Reading the interface of a minibinder against acylphosphatase

An exposed methionine sits on a helix of acylphosphatase from Schizophora, the target here, offering its flexible, nonpolar side chain to a partner. A phenylalanine and several charged residues lie beside it, and nearby loops and a strand complete the site for a 91-residue minibinder. All structures and changes in binding described here come from computation, not from measurement.

Target sequence: MPCKRQLIVLLLYCGILYPAICEEHFCKMSKILHCEFEVFGIVQGVSFRMFTEKQAKSLGVRGWCMNTRNDTVKGEIEAPPEEFAQMKIWLEKTGSPTSRIDKVIFGDVKELDNYTFEGFTIKY

Starting binder sequence: NEIAQQRREEAQRDRNYIRRIQDIRAHIRRLRRQLARAIRAYRRDPGNPRLLRRVQYLQRMIRMVEELLAEKKAELRQFRREVREQNRRNQ

The binder presents two helices. On the first, Arg20 and Ile24 rest against that methionine, the target's Met50, while Asp23 pairs with the target's Arg49, and His27 hydrogen-bonds to the target's Ser47 and Thr98. On the second, Met61, Met64 and Val65 gather around the target's Pro97, and Leu68 covers the target's Met50 and Phe51. Each candidate carries one or more substitutions in the binder and is compared with the reference, the best design so far.

The first candidate changes arginine 30 to leucine, on the first helix, and scores above the starting design. The arginine lies against the target's Gly45 and hydrogen-bonds to its backbone, whereas the leucine makes no lasting contact with the target. The contacts alone do not explain the gain. Leu30 is carried into the new reference.

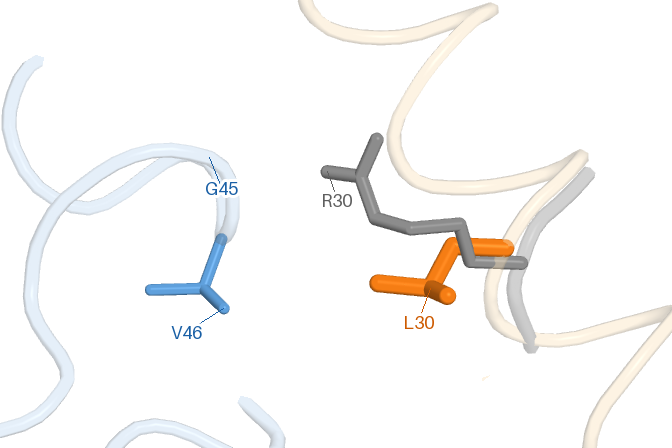
Arginine 30 to leucine near the target's Gly45 and Val46, with the old side chain gray, the new one orange and target residues blue. In every panel, a dashed line is a polar contact in that particular model; only those that persist from model to model count as bonds in the text.

Changing methionine 64 to isoleucine together with valine 65 to glutamine makes predicted binding far weaker. In the reference, both second-helix residues touch the target's Pro97, and Val65 also meets the target's Phe51. The candidate cannot be placed on the target with confidence, so its contacts are unknown. A polar amide may suit this nonpolar patch poorly, and a branched isoleucine may not fit where methionine does, but neither can be blamed alone. Both are dropped.

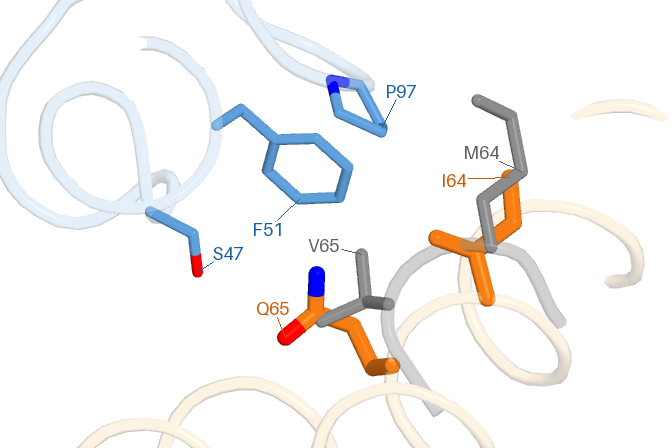
Methionine 64 to isoleucine and valine 65 to glutamine, laid onto the reference pose beside the target's Ser47, Phe51 and Pro97.

With glutamate 10 to aspartate and methionine 61 to serine, the candidate outperforms the reference in silico. Position 10 has no steady contact in either form. Met61 leans on the target's Pro97 and Thr98, which the small serine only grazes, and the binder's Tyr57 gains a hydrogen bond to the backbone of that threonine. Less bulk may let the loop settle against the second helix, although the two substitutions are not tested separately. Both join the reference.

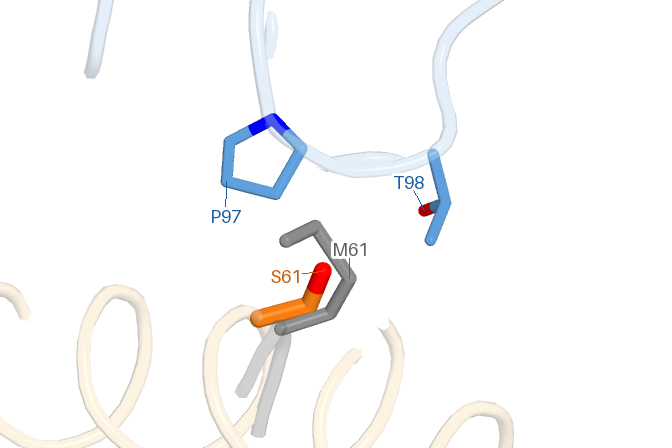
Methionine 61 to serine beside the target's Pro97 and Thr98.

Arginine 20 to glutamine, on the first helix, is expected to help. The glutamine keeps the arginine's packing against the target's Met50 and Ile122 and adds a hydrogen bond to the target's Tyr124. A shorter, neutral side chain plausibly suits this largely nonpolar corner. The gain comes even though the binder's Glu75 now lies near a like charge, the target's Glu53. Gln20 is carried forward.

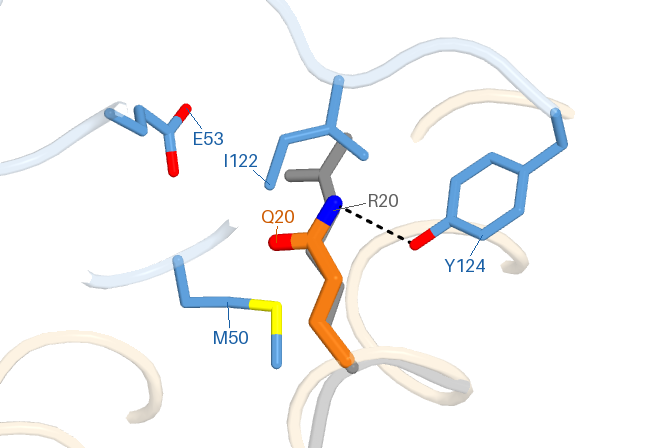
Arginine 20 to glutamine among the target's Met50, Glu53, Ile122 and Tyr124.

Histidine 27 to threonine scores below the reference and is set aside. From the first helix, the histidine touches the target's Val46 and hydrogen-bonds to its backbone, as well as to the target's Ser47 and Thr98. Threonine still touches Val46 and bonds to Ser47, but loses the other bonds, and the binder's Tyr57 shifts from the target's Thr98 to the backbone of Pro97. Threonine may be too small to span the gap between these two target loops.

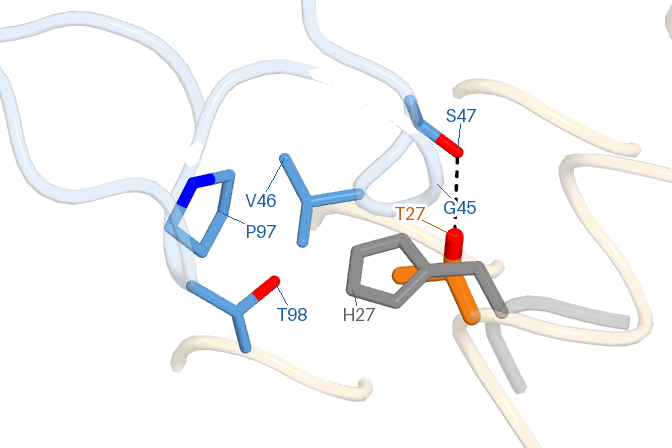
Histidine 27 to threonine near the target's Val46, Ser47, Pro97 and Thr98.

Pairing arginine 19 to valine with histidine 27 to phenylalanine leaves predicted binding about the same. Valine rests on the target's Tyr124 as arginine does. Phenylalanine lies against the target's Val46 and Ser47 with none of histidine's hydrogen bonds. Set beside the threonine result, this suggests that a ring filling the space can make up for those bonds, though the accompanying valine leaves some doubt. The reference stands.

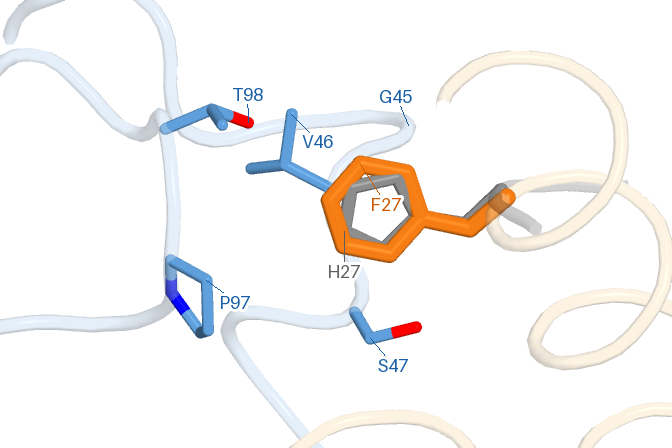
Histidine 27 to phenylalanine near the target's Val46, Ser47, Pro97 and Thr98.

Aspartate 23 to glutamate scores level with the reference and is not kept. Either acid forms a salt bridge from the first helix to the target's Arg49, whose long, flexible side chain can probably accommodate the extra carbon.

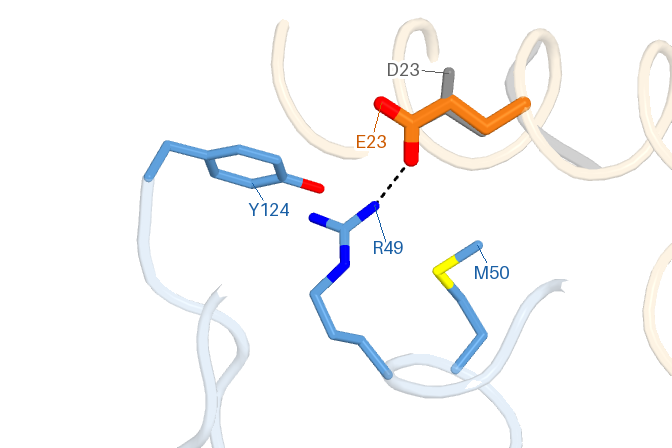
Aspartate 23 to glutamate with the target's Arg49, Met50 and Tyr124.

The candidate combining isoleucine 24 to leucine and leucine 68 to tyrosine is inferior by the score. Position 24 stays on the target's Met50. The tyrosine retains contact with the target's Met50 and Phe51, reaches its Lys54 and hydrogen-bonds to the Met50 backbone, while the binder's Gln20 loses touch with the target's Ile122. The larger ring may crowd the interface, but this pair cannot show which substitution is responsible. Neither is retained.

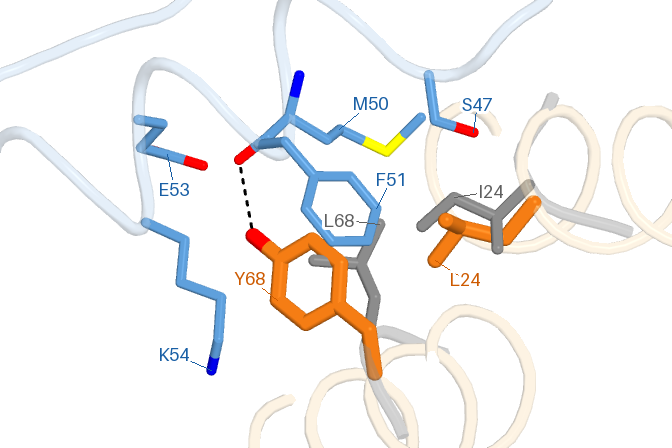
Isoleucine 24 to leucine and leucine 68 to tyrosine around the target's Met50, Phe51 and Lys54.

Arginine 19 to phenylalanine makes little difference in silico. Both side chains lie against the target's Tyr124, although with phenylalanine the binder's Gln20 loses its hydrogen bond to that tyrosine. An aromatic partner brings no net advantage here, and Arg19 stays.

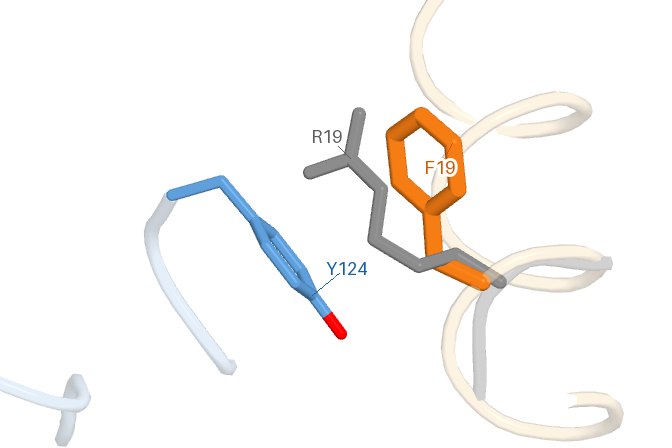
Arginine 19 to phenylalanine beside the target's Tyr124.

Glutamine 20 to isoleucine, made with glutamate 67 to threonine, is expected neither to help nor to hurt. Isoleucine contacts the target's Met50, Ile122 and Tyr124, and hydrogen-bonds to the tyrosine through its own backbone. The binder's Asp23 also gains a bond to that tyrosine, while the binder's Asn16 loses contact with it. Position 67 only brushes the target's Lys54 either way. Position 20 thus seems to accept polar and nonpolar neutral residues alike. The reference is unchanged.

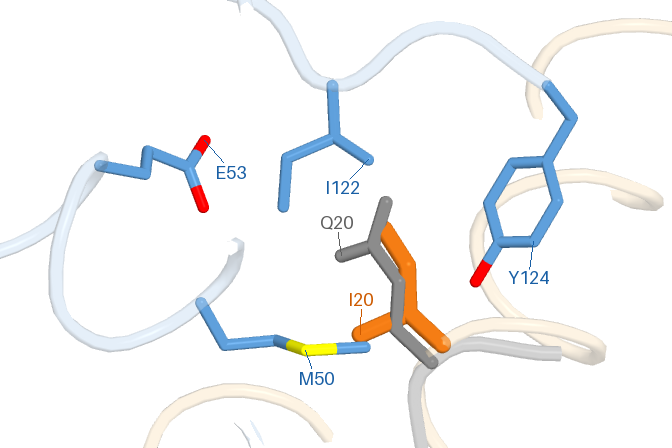
Glutamine 20 to isoleucine among the target's Met50, Glu53, Ile122 and Tyr124.

A candidate with arginine 19 to lysine and glutamate 67 to asparagine roughly ties the reference by the score. Lysine preserves both the positive charge and the contact with the target's Tyr124. Asparagine, like glutamate, hardly reaches the target's Lys54, which may be why losing the negative charge matters little. Neither is adopted.

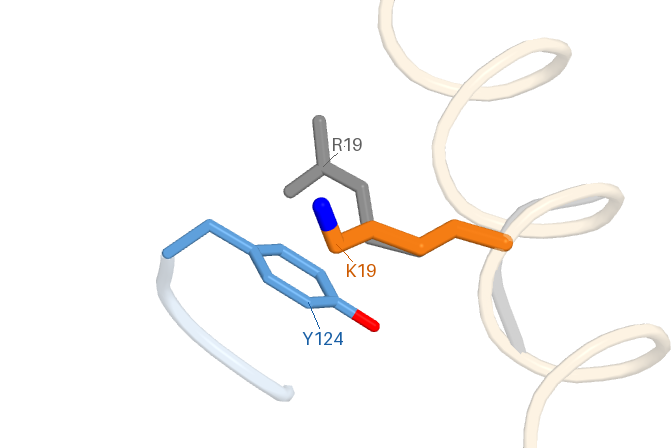
Arginine 19 to lysine beside the target's Tyr124.

Tyrosine 57 to phenylalanine, on the second helix, leaves the score essentially where it is. The ring still rests on the target's Thr98, but without the hydroxyl it cannot hydrogen-bond to that residue's backbone. The bond therefore seems dispensable, even though it first appeared in a candidate that scored above its reference. Tyr57 remains.

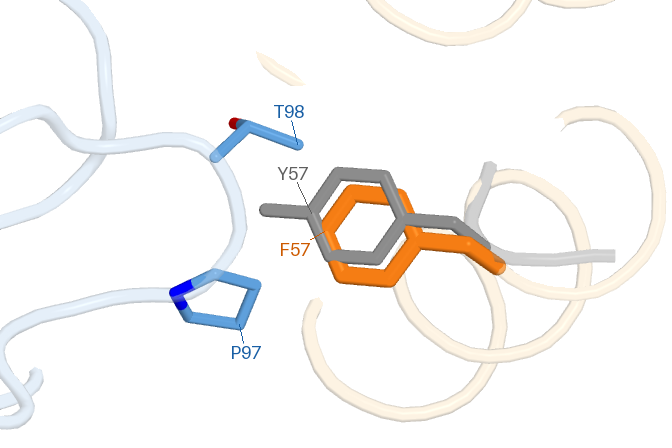
Tyrosine 57 to phenylalanine beside the target's Pro97 and Thr98.

Leucine 68 to tyrosine, now on its own, underperforms in silico by a wide margin. Tyrosine again keeps leucine's contacts with the target's Met50 and Phe51, and adds a bond to the Met50 backbone and contact with the target's Lys54. Meanwhile the binder's Met64 comes away from the target's Phe51. Here the loss belongs to the tyrosine, probably because its bulky, polar-tipped ring disturbs a close nonpolar fit. Added contacts need not improve an interface, and Leu68 stays.

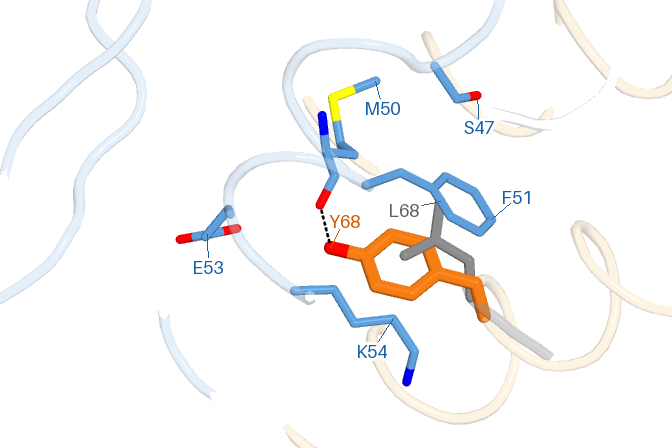
Leucine 68 to tyrosine with the target's Met50, Phe51 and Lys54.

Isoleucine 24 to valine scores on a par with the reference and is not carried forward. Valine is one carbon smaller yet still reaches the target's Met50, so either branched, nonpolar side chain appears sufficient.

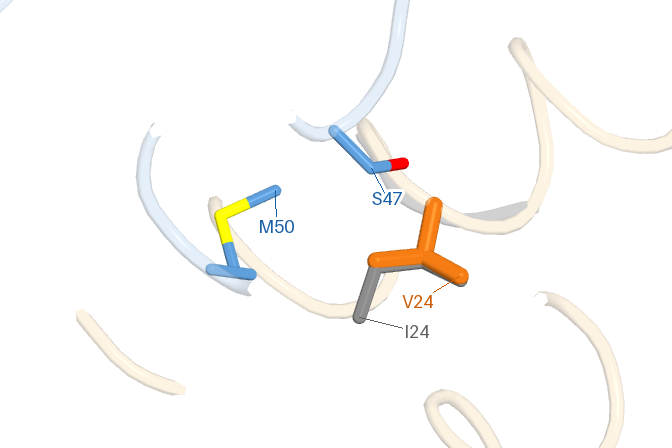
Isoleucine 24 to valine near the target's Ser47 and Met50.

After tyrosine 57 to asparagine, predicted binding is much the same. Both the packing and the hydrogen bond with the target's Thr98 disappear, and asparagine finds no steady partner. Together with the phenylalanine result, this suggests that position 57 contributes little. The reference holds.

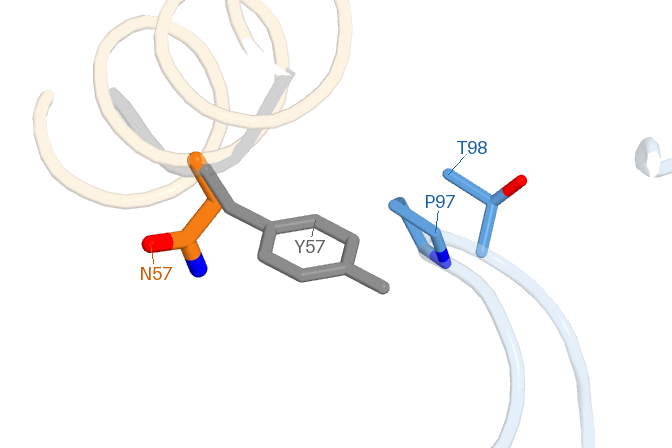
Tyrosine 57 to asparagine beside the target's Pro97 and Thr98.

Alanine 11 to leucine is neutral by the score and is left out. Neither residue makes lasting contact with the target from this early part of the first helix, so the added nonpolar surface presumably has nothing to cover.

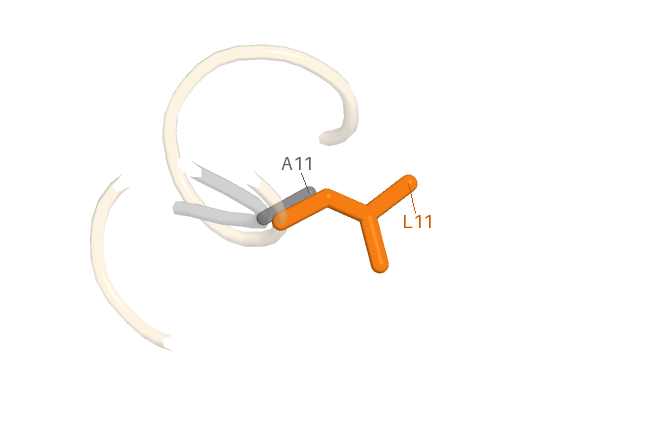
Alanine 11 to leucine, with no target residue close enough to be drawn.

Leucine 58 to threonine has no clear effect on predicted binding. The leucine, on the second helix, only skims the target's Thr98, and threonine gives up that marginal contact. The binder's Gln20 also slips off the target's Ile122, as it does in several other neutral candidates, so that contact seems to matter little. The substitution is not kept.

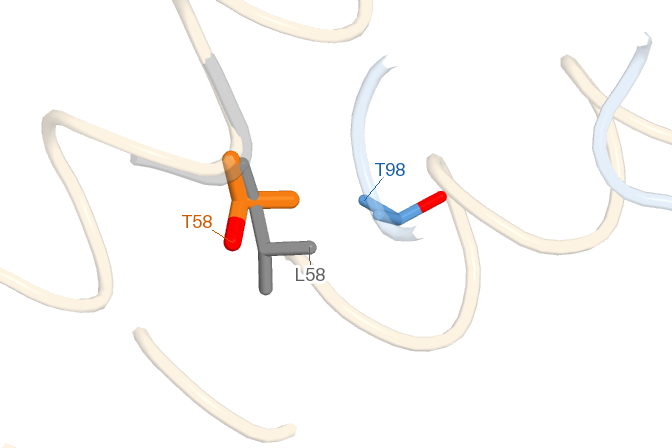
Leucine 58 to threonine near the target's Thr98.

The best design overall carries arginine 30 to leucine, glutamate 10 to aspartate, methionine 61 to serine and arginine 20 to glutamine. It scores far above the starting design, and its interface is predicted with confidence.

Final binder sequence: NEIAQQRREDAQRDRNYIRQIQDIRAHIRLLRRQLARAIRAYRRDPGNPRLLRRVQYLQRSIRMVEELLAEKKAELRQFRREVREQNRRNQ

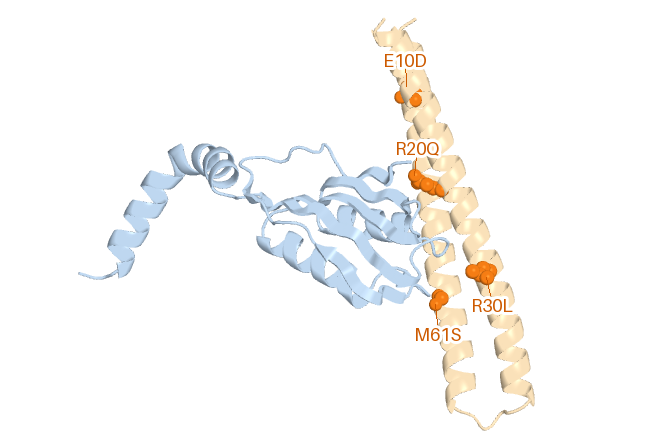
The whole final complex, with the target pale blue, the binder pale orange and the side chains that differ from the start as orange spheres.

Against this target, the predictions favor a nonpolar center of moderately sized side chains: binder positions 24 and 68 on the target's Met50, and Met64 and Val65 on the target's Phe51 and Pro97. Isoleucine or valine serves at 24, while leucine is strongly preferred to tyrosine at 68. Binder position 27 appears to want a ring, histidine or perhaps phenylalanine, against the target's Val46 and Ser47, and position 20 a neutral residue such as glutamine or isoleucine beside the target's Met50 and Tyr124. Leucine is favored over arginine at 30, as is serine over methionine at 61, at least alongside Asp10.

Around that center, the best design pairs Asp23, Glu71 and Lys72 with the target's Arg49, Lys54 and Glu53, respectively. Either acid works at 23, and the other two pairs are untested. Binder positions 11, 19, 57, 58 and 67 tolerate the substitutions tried. The predictions argue against tyrosine at 68, threonine at 27, and the combination of isoleucine at 64 with glutamine at 65.